User: The target is NADH dehydrogenase [ubiquinone] 1 alpha subcomplex assembly factor 3 from Rhodospirillales: MDITPLVPGSLKVVQGYGDCRFRISGKVHEGSVLIFPEFVVSWDVVDVSTTALMALVPLVAETEIELLLLGTGKTAFFLEKTLRQAFREHGIALEGMDTGAACRTYNVLATEGRRVAAALIAVD

The starting binder is a nanobody: QVQLQESGGGLVQAGGSLRLSCVASGRTISDNTMVWFRQAPGKERKFVAAIFADTILRAESVKGRFTISRDNAKNTVHLQMNSLKPEDTAVYYCHSLDVPLGLSYWGKGTQVTVSS

Co-folded model of the target and the binder:
């Protein structure tokens, strides 16, 4: 017996990625994005950097998330202790992975009702 | 002591444009992320746009219509708002967070009203 759980119509989920874009809840978003369960933010970066991640802190500090997933795209990126500390001071854990893994992990956690967002570097 | 002062709000017809400014005193904006939020009557405050160094963030709902920029010499951040819609009607607030110190600063806001 197959019982498929219903996803709320307002919930933002990643349906696909590639060609430097994301399909999110039926809409195509070009370039990198920051995705929350209820809205999407355009993130004007092509590669991950400490500067690009620090720019997110004032925005996410005004949200109720507890976890920020980072899809690092094609570039290996080491999350320095000071960067992790900047997010932790606002009660936010930071977890890095490739963009595809971040999309899938975000979908699972957001569908479970977790207070999560994902910062996703676009990939080809 | 950090102070943020918004200006440039007003009444405008749908399809029109406004340019908001936020002048900071007591702290240099070039070292901080500067953020615009807005709040419509009876609604929660919503993110609009942010700028830090070369990084720009914009809510998807304003992408293509609003542009954020900074003038470091004047310690000022601007929000150029084009193709305004009645749903853009709100009080617009300038915000800065001093990340090392954890101190949050807000301006008093400037009213933007878009008539149909």
């Amino acid at each position: 017996m197959d019982i498929t759980p219903l996803v709320p119509g307002s919930l933002k989920v990643v349906q696909g990625y590639g060609d430097c874009r994301f399909r999110i809840s039926g809409k195509v978003h070009e370039g990198s994005v920051l995705i929350f369960p209820e809205f999407v933010v355009s993130w004007d970066v092509v590669d991950v950097s400490t500067t690009a991640l620090m720019a997110l802190v004032p925005l996410v500090a005004e949200t109720e998330i507890e976890l920020l997933l980072l899809g690092t795209g094609k570039t290996a990126f080491f999350l320095e202790k000071t960067l992790r500390q900047a997010f932790r001071e606002h009660g936010i854990a930071l977890e890095g992975m490739d963009t595809g893994a971040a999309c899938r992990t975000y979908n699972v956690l957001a569908t479970e009702g977790r207070r999560v967002a994902a910062a996703l570097i676009a990939v080809d | 002591q950090v102070q943020l002062q918004e200006s440039g709000g007003g009444l405008v017809q749908a399809g029109g444009s406004l340019r908001l400014s936020c002048v900071a005193s007591g702290r240099t904006i070039s070292d901080n992320t500067m953020v615009w939020f807005r709040q419509a009557p009876g609604k929660e405050r919503k993110f609009v746009a942010a700028i830090f160094a070369d990084t720009i963030l914009r809510a998807e709902s304003v992408k293509g219509r609003f542009t954020i920029s900074r003038d470091n010499a004047k310690n000022t951040v601007h929000l150029q708002m084009n193709s305004l819609k009645p749903e853009d009607t709100a009080v617009y607030y300038c915000h800065s967070l001093d990340v090392p110190l954890g101190l949050s600063y807000w301006g008093k806001g400037t009213q933007v009203t878009v008539s149909s």

Where does it sit?

Reply: Numbering each chain sequentially, the binder's CDR2 runs along target Ser42 to Asp44, CDR3 lies against the helical surface around target Val57 and Pro58, and framework Arg45 forms a salt bridge with target Glu62. All structures and outcomes here are computed, and none is confirmed by experiment.

User: I only want binder substitutions that improve binding. Does Phe52→Asn qualify?

Reply: It does; predicted binding goes up. The ring lay against target Thr51 and Ala55, whereas Asn52 hydrogen-bonds to the Thr51 backbone, and binder Asp54 gains a bond to target Ser49. These polar links may outweigh the contacts lost. This becomes the current lead.

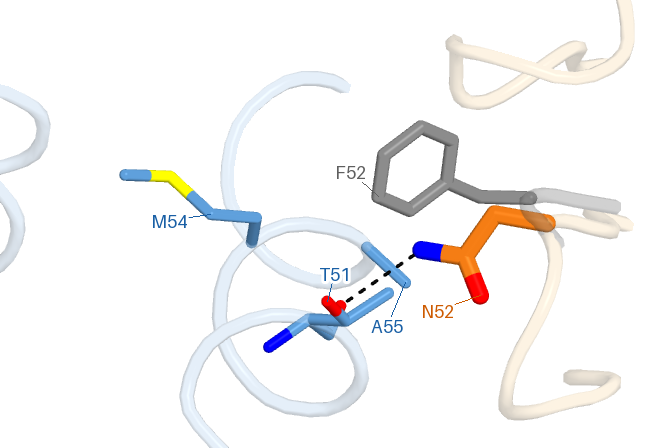
Phe52→Asn near target Thr51, Met54 and Ala55, with the old side chain gray, the new one orange and target residues blue. Dashes in these pictures mark polar contacts in a single prediction; the discussion ignores those that don't recur across predictions.

User: Is Arg58→Trp + Val99→Ile a neutral change?

Reply: Yes, in the prediction. Trp58 keeps the backbone bond to target Ser42 and leans on Ser42 and Asp44, while Ile99 adds target Met54 to Val57 and Ala86. The extra contact brings no evident gain, so the lead stays.

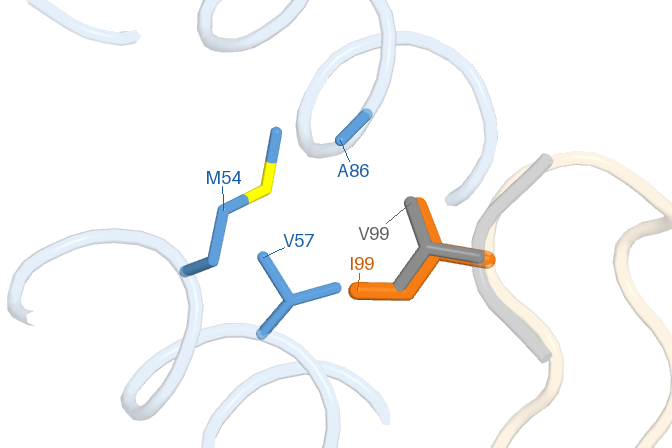
Val99→Ile beside target Met54, Val57 and Ala86.

User: Will the target be bound less tightly after Asp54→Glu + Leu97→Tyr?

Reply: No, more tightly, as modelled. Glu54 keeps the bond to target Ser49 but leaves Ala52. Tyr97 preserves leucine's contacts with target Val57, Pro58 and His90 and adds a hydrogen bond to His90. That bond may help, though neither substitution is isolated. Both carry forward.

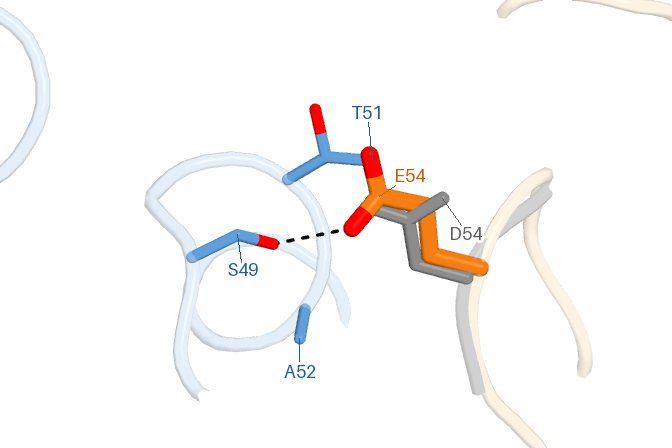
Asp54→Glu beside target Ser49, Thr51 and Ala52.

User: Does Thr55→Val reduce the binder's hold?

Reply: No, the predicted hold is unaffected. Threonine hydrogen-bonds to target Trp43 and the Asp44 backbone; the similarly shaped valine cannot, but nestles against Trp43, Val45 and Ala52. The trade seems even, and the lead is unchanged.

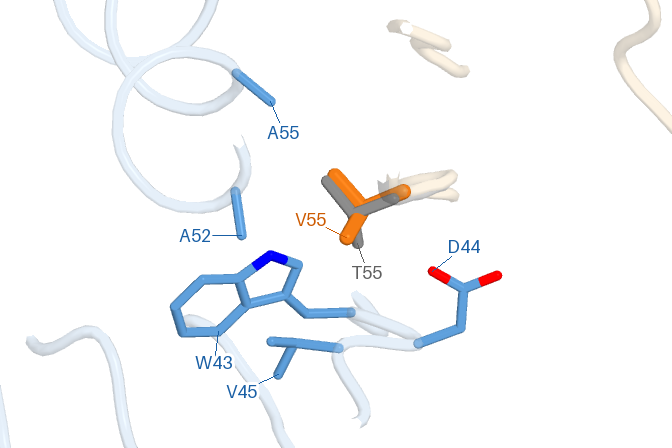
Thr55→Val among target Trp43, Asp44, Val45 and Ala52.

User: Does Thr33→Val + Thr55→Val + Arg58→Tyr + Ser104→Arg count as an improvement?

Reply: It does; computed binding rises. Val33 covers target Ala55 and Pro58 as threonine did, and Val55 repeats its nonpolar trade. Tyr58 adds a further backbone bond to target Ser42, and Arg104 grazes target His90, where serine had no lasting contact. Val55 alone was neutral, so the gain probably needs some of the others. This is the new lead.

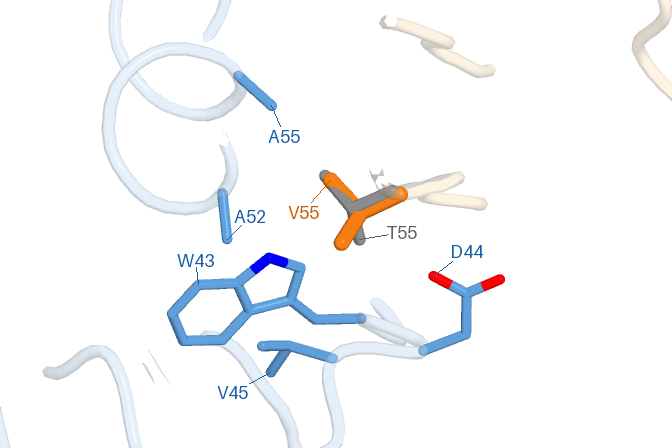
Thr55→Val with target Trp43, Val45, Ala52 and Ala55.

User: Is Val55→Lys + Arg104→Thr neutral?

Reply: No, it is predicted to be severely detrimental. The binder can no longer be placed reliably, so the new contacts are unknown. Val55 sat against target Trp43, Val45 and Ala52, while Arg104 only brushed His90. A long, charged lysine in that nonpolar niche is the likelier cause. The lead stands.

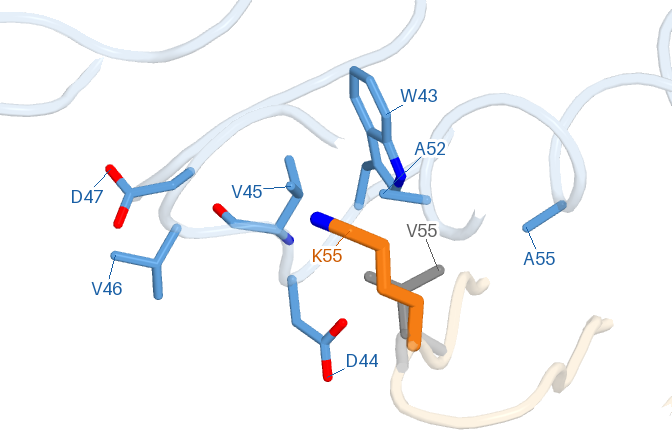
Val55→Lys laid onto the earlier design's pose, near target Trp43, Val45 and Ala52.

User: Will binding be looser after Val33→Trp?

Reply: Yes, far looser in the prediction, with no dependable docking arrangement. Valine rests directly on target Ala55 and Pro58, which probably leaves too little room for an indole ring. Val33 stays.

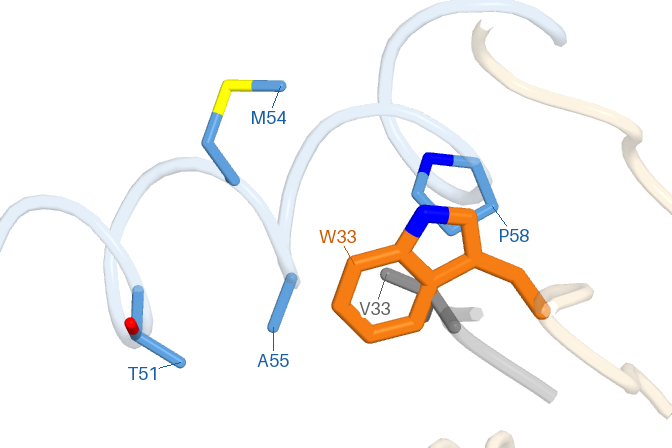
Val33→Trp near target Thr51, Met54, Ala55 and Pro58.

User: Does Val33→Ala + Glu54→Arg weaken the hold?

Reply: Yes, the modelled hold drops sharply. Ala33 reaches target Pro58 but no longer Ala55, and Arg54 stays by target Thr51 without the bond to Ser49. Binder Val55 also leaves target Trp43. Either substitution could be responsible, and neither is kept.

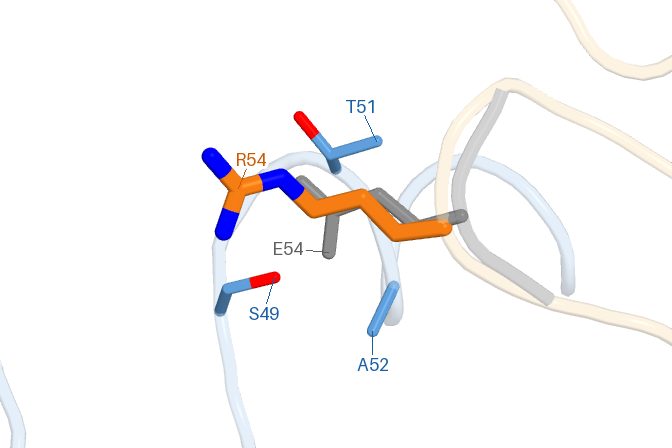
Glu54→Arg beside target Ser49, Thr51 and Ala52.

User: Does Tyr58→Arg + Pro100→Val qualify as a gain?

Reply: It doesn't; predicted binding is flat. Arg58 keeps the main backbone pairing with target Ser42, while Val100 gives up proline's contact with target Met54. Elsewhere, binder Tyr97 loses target His90 and binder Arg104 gains a salt bridge to target Glu62, perhaps compensating. The lead holds.

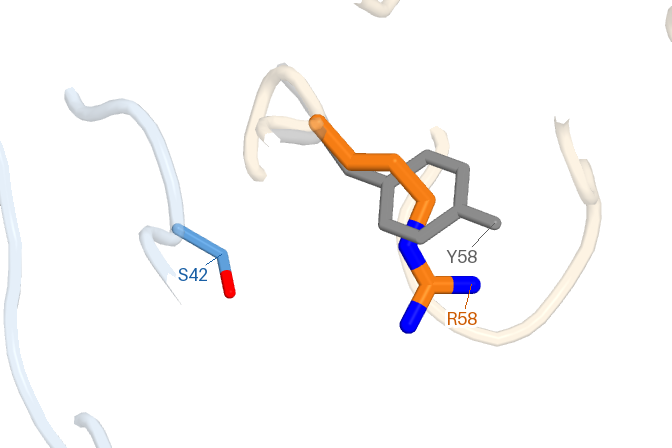
Tyr58→Arg beside target Ser42.

User: Is Ile56→Tyr neutral for binding?

Reply: Yes, as computed. Position 56 pairs with target Asp44 through its backbone, which tyrosine can also do. A second bond to Asp44 goes, as does binder Glu54's bond to target Ser49, but binder Val55 picks up target Thr51 and Ala55. Ile56 remains.

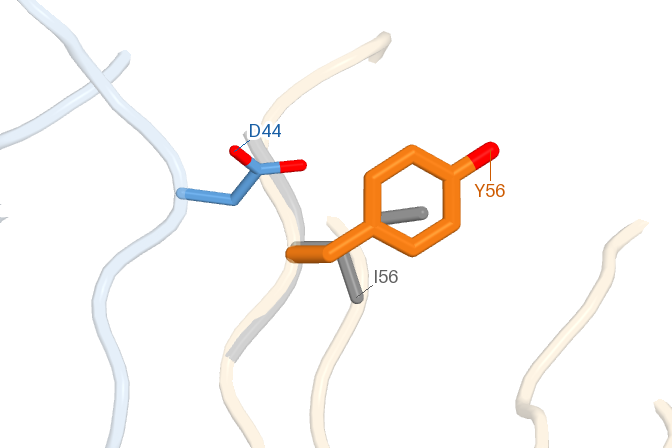
Ile56→Tyr beside target Asp44.

User: Will the target be held less tightly after Val99→Ala?

Reply: No, about equally tightly, the prediction says. Alanine keeps target Met54 and loses Val57, while binder Arg104 again pairs with target Glu62. Side-chain size seems to matter little here. The lead is unchanged.

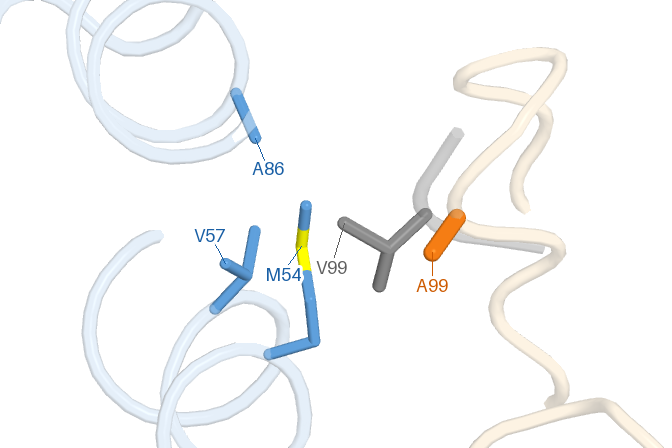
Val99→Ala near target Met54, Val57 and Ala86.

User: Does Val35→Glu + Ile56→Thr + Ala59→Tyr + Pro100→Tyr loosen the grip?

Reply: Yes, the predicted grip is much weaker, and the binder shifts. Glu35 still meets target Pro58 and bonds to the Leu59 backbone; Thr56 keeps target Asp44. Tyr59 reaches target Phe39, where alanine skimmed Val40 and Val41, and Tyr100 loses target Met54. Charge against the nonpolar helix face or bulk at 59 may be to blame. None carries forward.

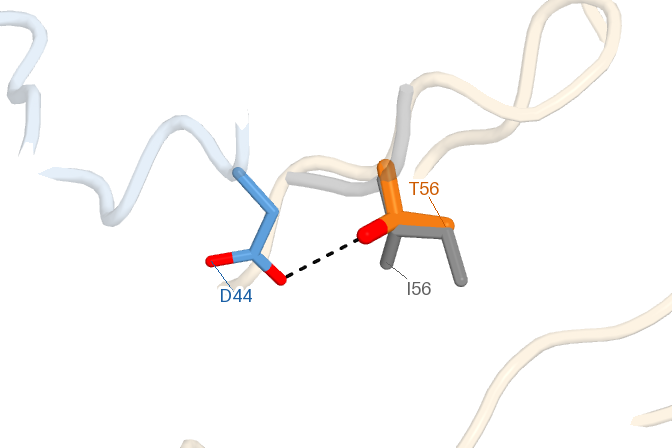
Ile56→Thr beside target Asp44.

User: Is Thr28→Ser + Asn52→Tyr + Glu54→Asp + Arg104→Gly an improvement?

Reply: No, computed binding is level. Tyr52 swaps the bond to the target Thr51 backbone for contact with Thr51, Met54 and Ala55, which may offset Asp54 losing target Ser49. Position 28 stays clear of the target, and Gly104 drops a faint contact with target His90. The lead stays.

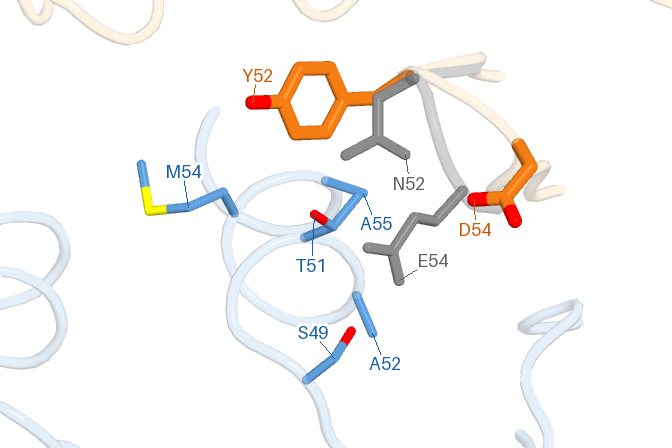
Asn52→Tyr + Glu54→Asp near target Ser49, Thr51, Met54 and Ala55.

User: Is Val33→Ala + Val35→Pro + Ile56→Asn + Leu57→Ala neutral?

Reply: No, it is strongly detrimental in the prediction, and no trustworthy placement emerges. Leu57 filled the space between target Leu34, Val41, Trp43 and Ala55, both valines touched target Pro58, and Ile56 paired with target Asp44. The alanines probably leave gaps, and proline may distort the binder's strand, but the effects can't be separated. The lead stands.

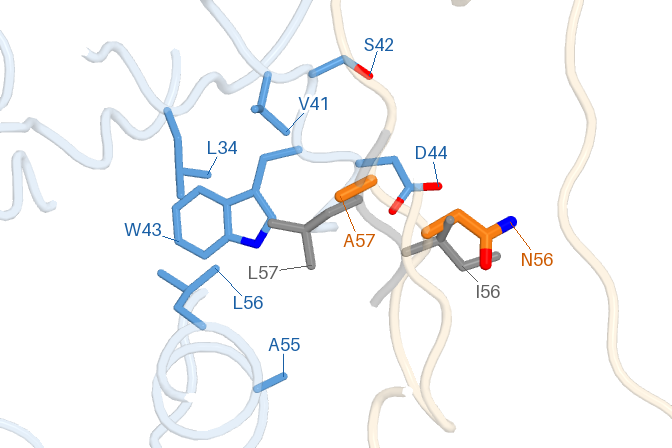
Leu57→Ala + Ile56→Asn near target Leu34, Val41, Trp43, Asp44 and Ala55.

User: Will binding be less tight after Ile56→Thr + Val99→Pro + Pro100→Ala + Arg104→Met?

Reply: No, it is expected to be about the same. Thr56 adds a side-chain bond to target Asp44, and Met104 settles on target Pro58 and His90. Pro99 loses target Val57, and Ala100 loses target Met54. Gains and losses may cancel, and the lead remains.

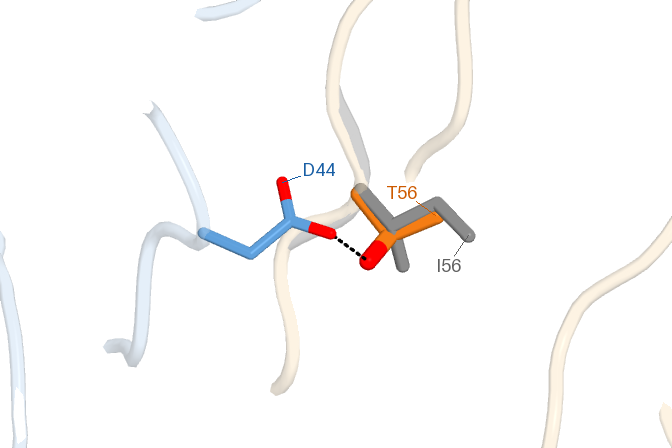
Ile56→Thr next to target Asp44.

User: Does Ile56→Leu reduce the hold?

Reply: No, the modelled hold is essentially unchanged. Leucine retains both backbone bonds to target Asp44 and also touches it with its side chain, again suggesting that the backbone does the work. Ile56 stays.

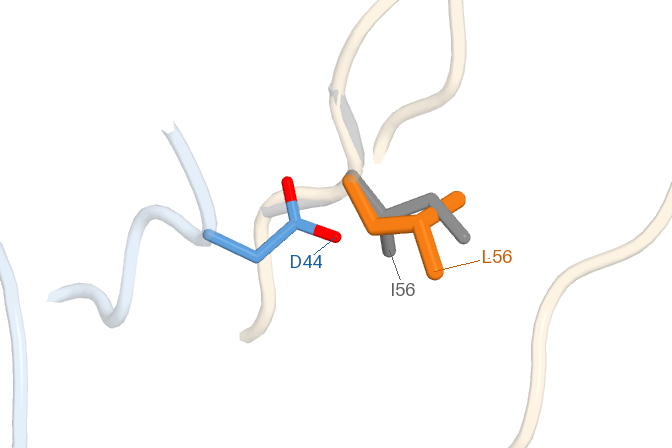
Ile56→Leu beside target Asp44.

User: Which design is best overall?

Reply: The lead from step five, predicted to bind far better than the start. It carries Thr33→Val + Phe52→Asn + Asp54→Glu + Thr55→Val + Leu97→Tyr + Arg58→Tyr + Ser104→Arg.

Its sequence is: QVQLQESGGGLVQAGGSLRLSCVASGRTISDNVMVWFRQAPGKERKFVAAINAEVILYAESVKGRFTISRDNAKNTVHLQMNSLKPEDTAVYYCHSYDVPLGLRYWGKGTQVTVSS

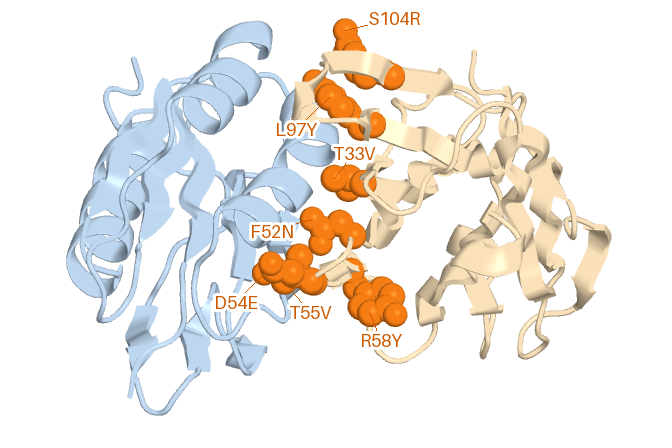
The whole final complex, with the target pale blue, the binder pale orange and side chains that differ from the start as orange spheres.

User: What does this target want from a binder?

Reply: The predictions favor backbone pairing from binder 56, 58 and 60 to target Asp44, Ser42 and Val40, with considerable side-chain freedom at 56 and 58. They favor compact valines at 33 and 35 against target Pro58, valine or threonine at 55 by target Trp43, and leucine at 57 in the adjoining hydrophobic pocket.

Around that core, the best design has Asn52 and Glu54 bonding to target Thr51 and Ser49, and Tyr97 meeting target His90, though each of these bonds can be traded away. Framework Phe37, Arg45 and Trp106 meet target Glu62, and Phe47 covers target Val41 and Leu59; these positions go untested. Positions 99, 100 and 104 look tolerant.

The clearest thing to avoid is a bulky ring at 33. On evidence from combined substitutions only, the predictions also disfavor lysine at 55, arginine at 54, glutamate or proline at 35, tyrosine at 59, and alanine at 33 or 57.